Q: The target is the flagellar secretion chaperone FliS.

Target sequence: MAKRIIDSYQTIQRNTASPGQRVIMVYNAIVKNLNIASEAFGQADPQRFETINNSIQLADKLILELQLALDRERGGEVAKNLSDLYSFWREHLSGANAEKNPKKIDEVLKMAQELTNSWVEAEKQTRKS

Starting minibinder sequence: MSERERLKGLTDEDLEVIAAREILMGPGDPRESAEEVARELEEEGLPEVAARFRKIVEEMLSQ

This is the structural model for those sequences.
Amino acid sequence: MAKRIIDSYQTIQRNTASPGQRVIMVYNAIVKNLNIASEAFGQADPQRFETINNSIQLADKLILELQLALDRERGGEVAKNLSDLYSFWREHLSGANAEKNPKKIDEVLKMAQELTNSWVEAEKQTRKS
Amino acid sequence: MSERERLKGLTDEDLEVIAAREILMGPGDPRESAEEVARELEEEGLPEVAARFRKIVEEMLSQ
Repeated sequence: MAKRIIDSYQTIQRNTASPGQRVIMVYNAIVKNLNIASEAFGQADPQRFETINNSIQLADKLILELQLALDRERGGEVAKNLSDLYSFWREHLSGANAEKNPKKIDEVLKMAQELTNSWVEAEKQTRKS
Repeated sequence: MSERERLKGLTDEDLEVIAAREILMGPGDPRESAEEVARELEEEGLPEVAARFRKIVEEMLSQ
């Protein structure tokens, strides 16, 4: 399972950072911006909706970069499933922003954190050998 | 319409997307690949955009 997820990005090649490490860096940026958006809903700051909008839009664009980086041929069904998941995240975040609904942000945030943990675990296993 | 004018208008959000693209798809070490982009911005006469880009990249790499 972990190996198949990493294979989804294998055209990202082989210098000092592995494909898994590169994906983790981008996932961390996505999670950071979703946390900013989620926390902003609880603030009394008059600029909170600008913060929410900007953070969601940036997370959306970062998810698109992950989607565009997928190697559908080498990753097979896993790459297809990730692409569909990323499309779902982007649609869900668009709805969250339009509706000002923090629950939808938190749902994507939870899924993104779970996948980040899976990438980290997969990266540990490829490094071990 | 010039490439310089287009690059001058990039927001910090645009630069973070460019940084992510370099991290995901760039040749070699992500820090080195991103530094090449920063040098290209300087060659276009945009050192302040390059400085913003370097800061954004460092934040992404440091988490």

All structures and outcomes here are computed predictions, not laboratory measurements. What does the binder swap E16->T do?

A: The modelled interaction gets stronger, and this candidate becomes the working design. Position 16, in the binder's second helix, rests against the target's L58 before and after. A short, uncharged threonine may suit that leucine better than a charged glutamate does.

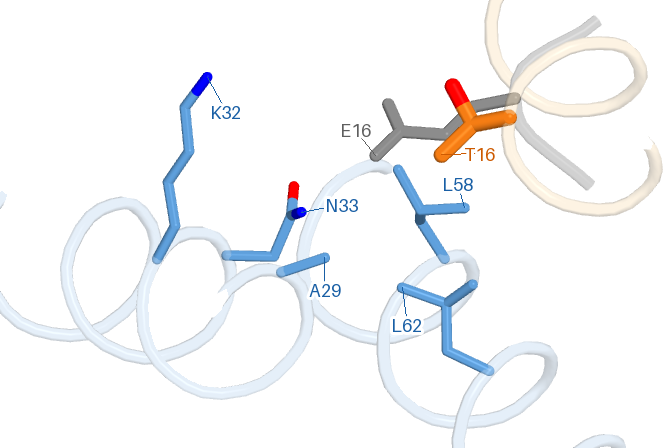
E16->T near the target's L58 and L62, with the old side chain gray, the new one orange and target residues blue. Here and below, any dashes link polar atoms that lie close in one sampled model; the description keeps to bonds found in a majority of the models.

Q: What about A20->G + E22->Q?

A: The predicted effect is strongly negative, so neither swap stays. In the second helix, binder A20 sits against the target's V26, while binder E22 only grazes its R22. The candidate cannot be placed reliably on FliS. Glycine removes a methyl group and tends to loosen helices, which could explain this, but the two swaps cannot be judged separately.

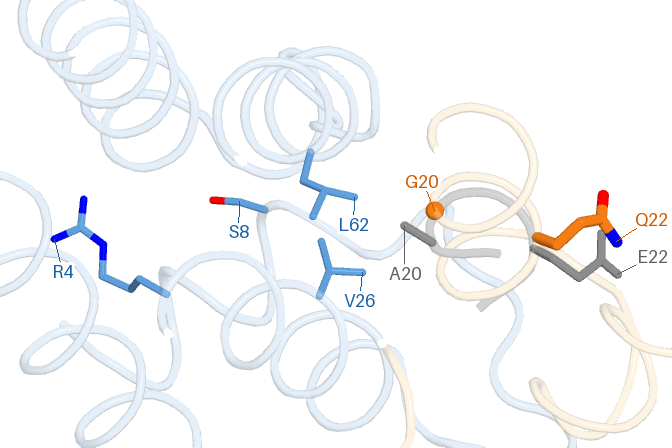
A20->G + E22->Q, with target residues R4, S8, V26 and L62.

Q: How does E59->W fare?

A: It is predicted to diminish binding sharply and is dropped. E59, in the binder's fourth helix, forms a salt bridge with the target's K32. Tryptophan lies against K32 and neighboring A29 but cannot pair charges. Elsewhere, binder M60 gains contact with target V26, and binder G26 loses its backbone hydrogen bond to target R22. The added packing apparently fails to repay the lost polar contacts.

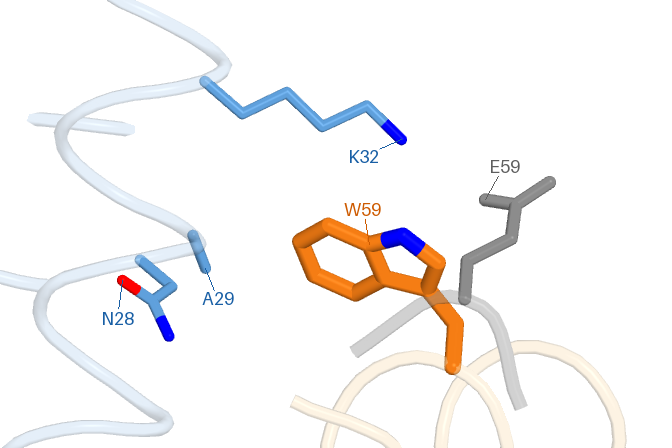
E59->W beside the target's N28, A29 and K32.

Q: And T16->F + E22->A?

A: The modelled interaction gets much weaker, and the working design stands. Binder T16 meets the target's L58 and binder E22 hardly reaches its R22; after the swaps, no dependable bound arrangement emerges. Phenylalanine may be too bulky beside the leucine, though position 22 could also contribute.

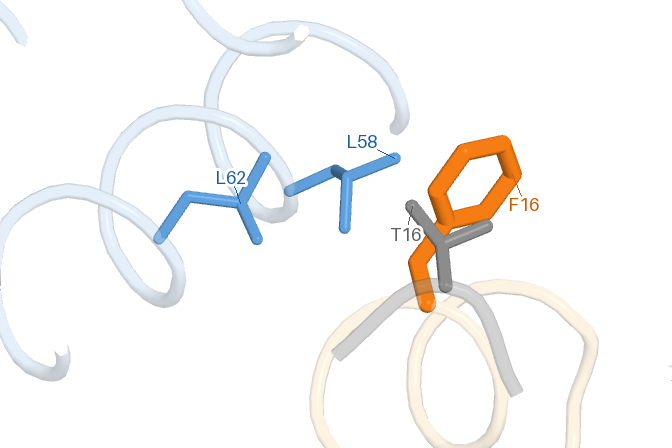
T16->F with the target's L58 and L62.

Q: What happens with E13->N + E36->T?

A: The pair is predicted to boost binding, and both swaps join the working design. In the second helix, binder N13 keeps the glutamate's contact with target L58 and adds a hydrogen bond to the backbone of target N54, while the binder shifts its seating. An amide can donate a hydrogen bond where a carboxylate cannot, making this the likelier source of the gain. Position 36, in the third helix, has no lasting target contact either way.

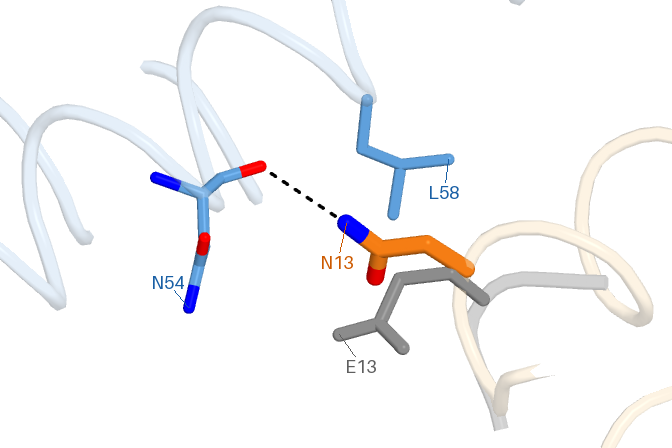
E13->N next to the target's N54 and L58.

Q: What does D29->P do?

A: The predicted effect is neutral, so the aspartate stays. In this binder loop, D29 just brushes the target's T16, and proline just brushes its R22. Such marginal contacts probably leave little to gain or lose.

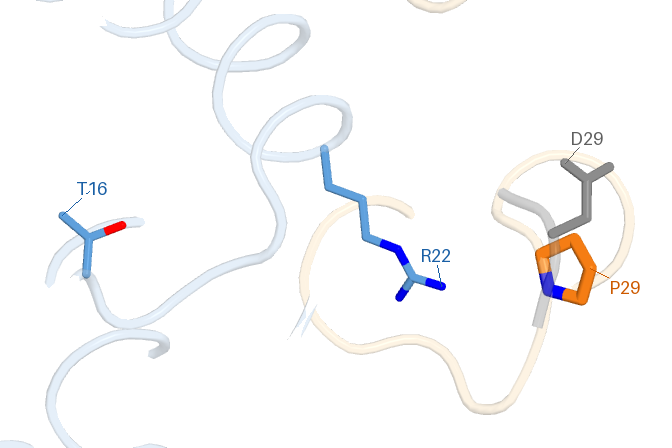
D29->P with target residues T16 and R22.

Q: What about T36->E, which restores the starting residue?

A: The modelled interaction is essentially unchanged, and the working design keeps T36. Neither side chain engages FliS consistently. Since this candidate retains binder N13, it points to E13->N as the source of the earlier gain.

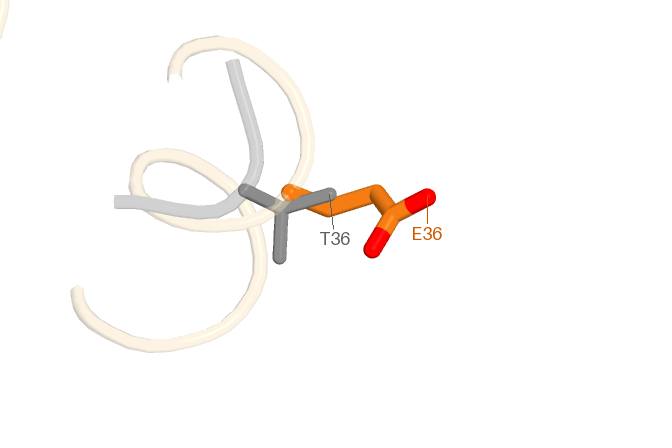
T36->E, with no target residue near enough to draw.

Q: How does S2->T + D29->P turn out?

A: Predicted binding holds about level, and neither swap is adopted. Binder position 2, in the opening loop, has no persistent target contact with either residue. Binder P29 now settles against the target's T16, which the aspartate only skims, but that closer contact brings no evident benefit.

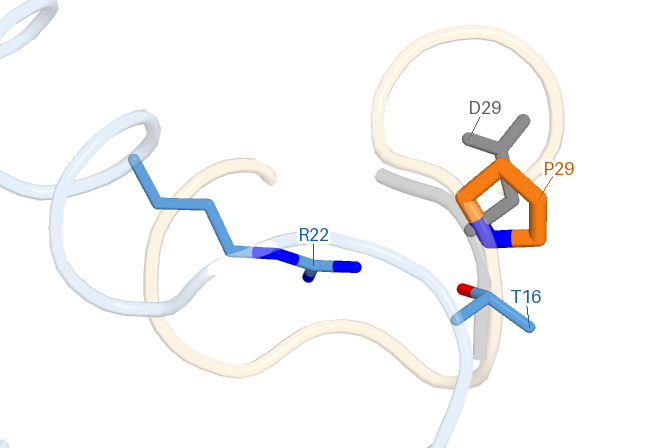
D29->P alongside the target's T16 and R22.

Q: And D14->E + L24->E?

A: The predicted effect is heavily negative, and both are discarded. These positions lie in the binder's second helix, where D14 scarcely meets target K61 but L24 nestles among the target's V23, V26, E65, L66 and A69. The candidate has no trustworthy placement. A likely cause is putting a negative charge into that mostly hydrophobic patch, next to another glutamate, although this swap is not isolated.

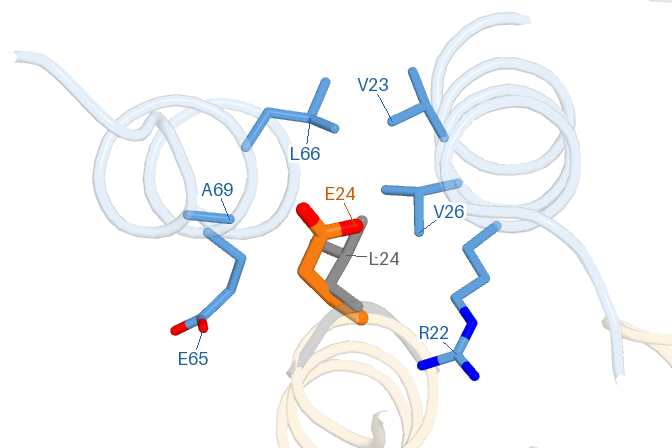
L24->E laid onto the earlier design's pose, among the target's V23, V26, E65, L66 and A69.

Q: What comes of D14->Y + G28->L?

A: Together they are predicted to diminish binding greatly, so the working design stays as it is. Binder position 14 gives up its faint touch on target K61, while loop position 28 keeps its backbone hydrogen bond to target R22. The contacts do not explain so large a loss. The loop may need glycine's backbone freedom, but that is conjecture.

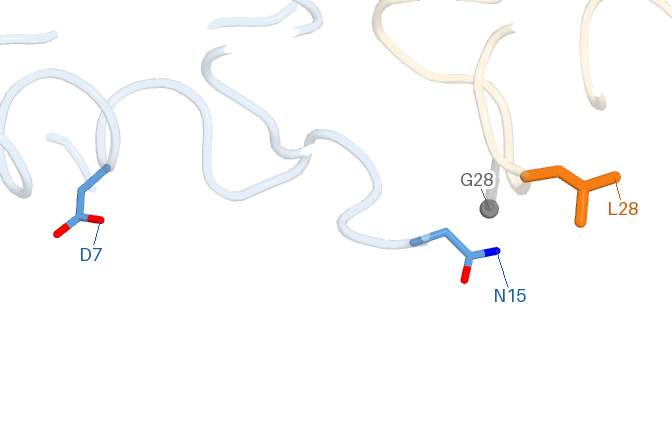
G28->L with the target's D7 and N15.

Q: How about N13->M + L24->Q?

A: The modelled interaction gets far weaker, and neither swap is kept. Binder N13 bonds to the backbone of target N54, and binder L24 fills the patch around target V26 and L66; with both replaced, the binder's position becomes uncertain. Methionine lacks the amide for that bond, and glutamine brings a polar group to a greasy surface. Either or both could be responsible.

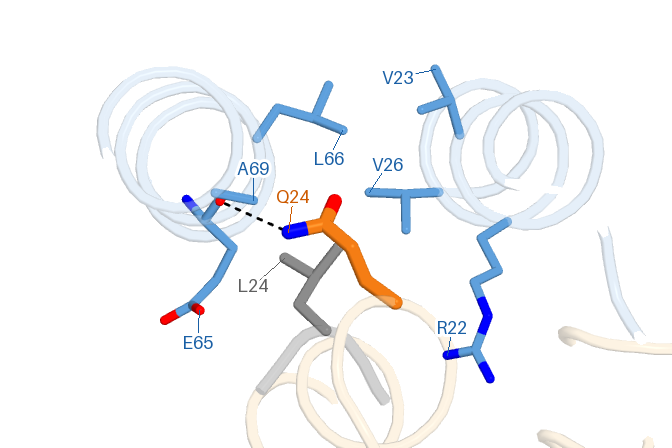
L24->Q amid the target's V23, V26, E65, L66 and A69.

Q: What does N13->H + Q63->W give?

A: A large negative predicted effect, so the candidate is set aside. Binder H13 touches the target's N54 and L58 but lacks asparagine's hydrogen bond. At the binder's tail, Q63 leans on target M25 and hydrogen bonds to target N28, whereas tryptophan simply lies against the target's N28 and A29. Both swaps trade a hydrogen bond for bulk, a plausible cost that cannot be divided between them.

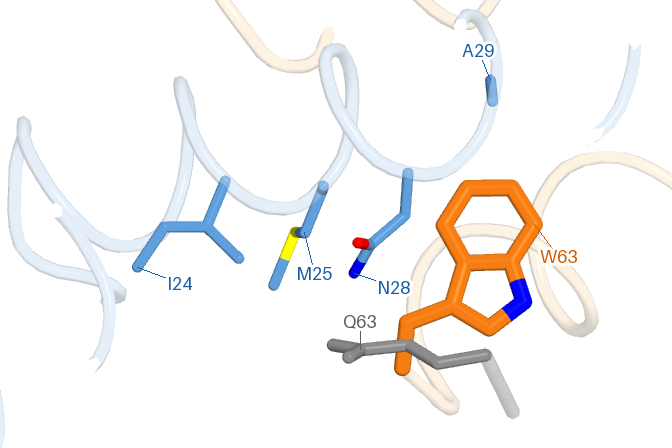
Q63->W near the target's I24, M25, N28 and A29.

Q: What about L24->Y alone?

A: It is predicted to diminish binding severely, and leucine remains. Leucine's fit among the target's V23, V26, E65, L66 and A69 gives way to no well-defined complex. Tyrosine is larger and has a polar tip. As the glutamate and glutamine candidates also suggest, this site seems to prefer a nonpolar side chain of moderate size.

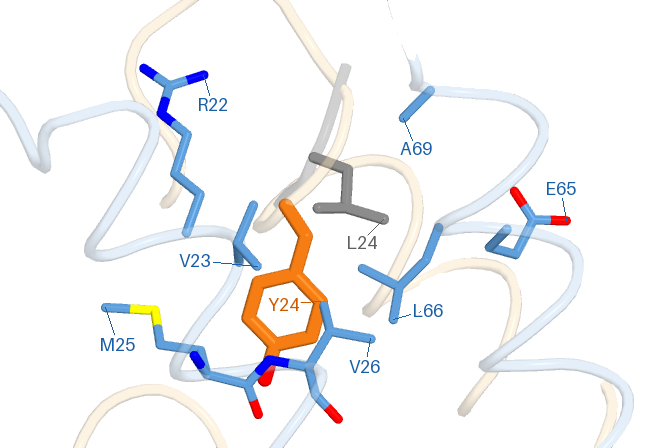
L24->Y overlaid on the earlier design's pose, with the target's V23, V26, E65, L66 and A69.

Q: How does P30->R fare?

A: The modelled interaction gets much weaker, so proline is retained. At the start of the binder's third helix, P30 rests on the target's R22; arginine instead reaches the target's A17 and M25. Bringing another positive charge near R22 may be unfavorable, and losing proline's rigidity may unsettle the adjoining binder loop.

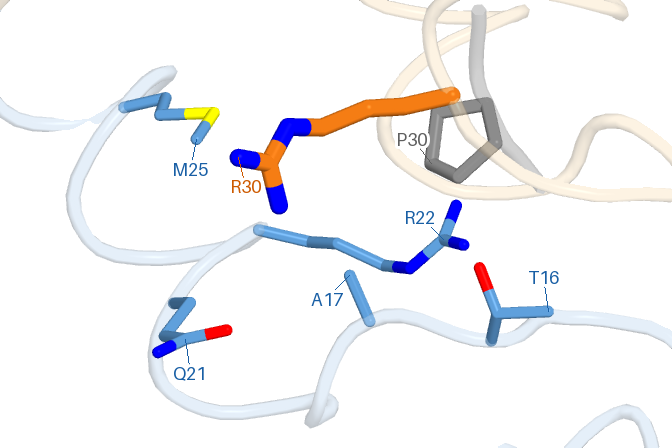
P30->R with the target's A17, R22 and M25.

Q: And R21->Y?

A: Its predicted effect is strongly negative, and it is not carried forward. R21, in the binder's second helix, lies against the target's E65 and forms a salt bridge with it. With tyrosine, no convincing bound position is found. A neutral ring cannot replace that charge pairing, which probably helps to position the helix.

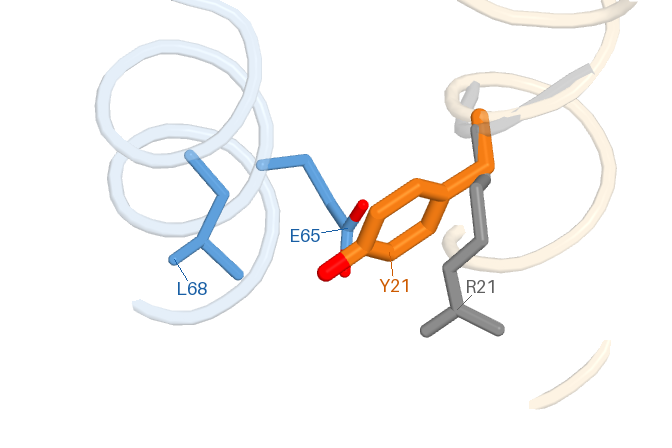
R21->Y laid onto the earlier design's pose, beside the target's E65 and L68.

Q: What does V17->I do?

A: It is predicted to diminish binding, so valine stays. Binder V17, in the second helix, contacts the target's K61 and E65. Isoleucine keeps both and reaches target L58, while the binder shifts and its E59 gains a salt bridge to target K32. These added contacts do not account for the loss; perhaps the extra bulk nudges the helix out of a better fit.

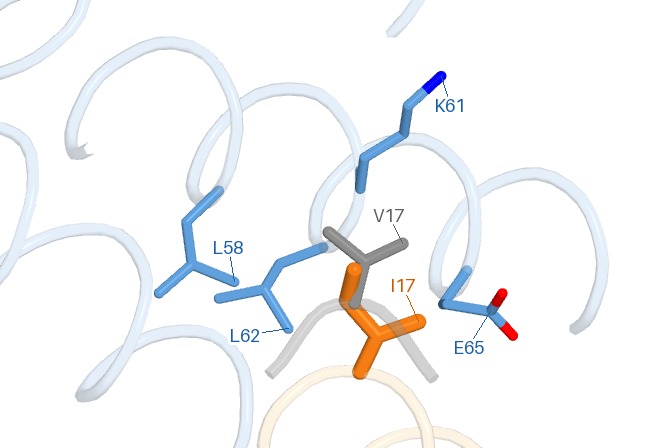
V17->I among the target's L58, K61, L62 and E65.

Q: Which design is best overall?

A: The one carrying E13->N + E16->T + E36->T. Its modelled interaction is much stronger than the starting design's, and its interface is predicted with confidence.

Final sequence: MSERERLKGLTDNDLTVIAAREILMGPGDPRESAETVARELEEEGLPEVAARFRKIVEEMLSQ

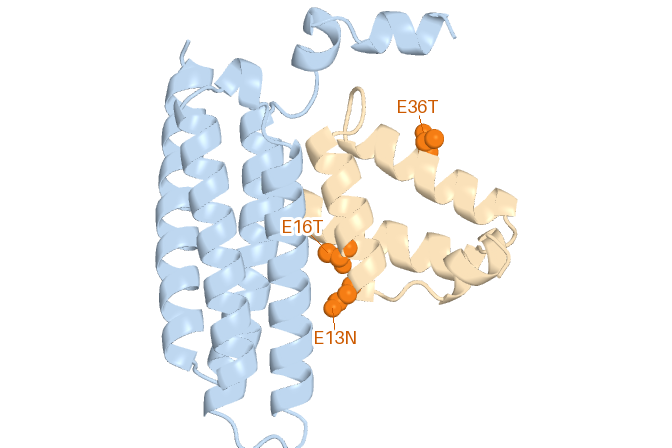
The whole final complex, with the target pale blue, the binder pale orange and the side chains that differ from the start as orange spheres.

Q: What does this target want from a binder?

A: The predictions favor a helix with closely fitting side chains. Binder L24 fills the hydrophobic patch around the target's V23, V26, L66 and A69, supported by the binder's nonpolar A20, I23 and M25. Binder R21 supplies a positive charge for target E65, with a compact valine at 17 nearby. Beside target L58, modest uncharged residues are preferred over glutamate: threonine at 16, and asparagine at 13 to bond with the backbone of target N54.

Beyond that helix, the predictions favor keeping binder G28 and P30 against target R22, binder L61 against target M25, binder Q63 hydrogen bonded to target N28, and glutamate over tryptophan at 59. Binder positions 2, 29 and 36 tolerate the swaps tried. The changes to avoid appear to be polar or oversized groups at 24, extra bulk at 17, and trading a salt bridge or hydrogen bond for an aromatic ring.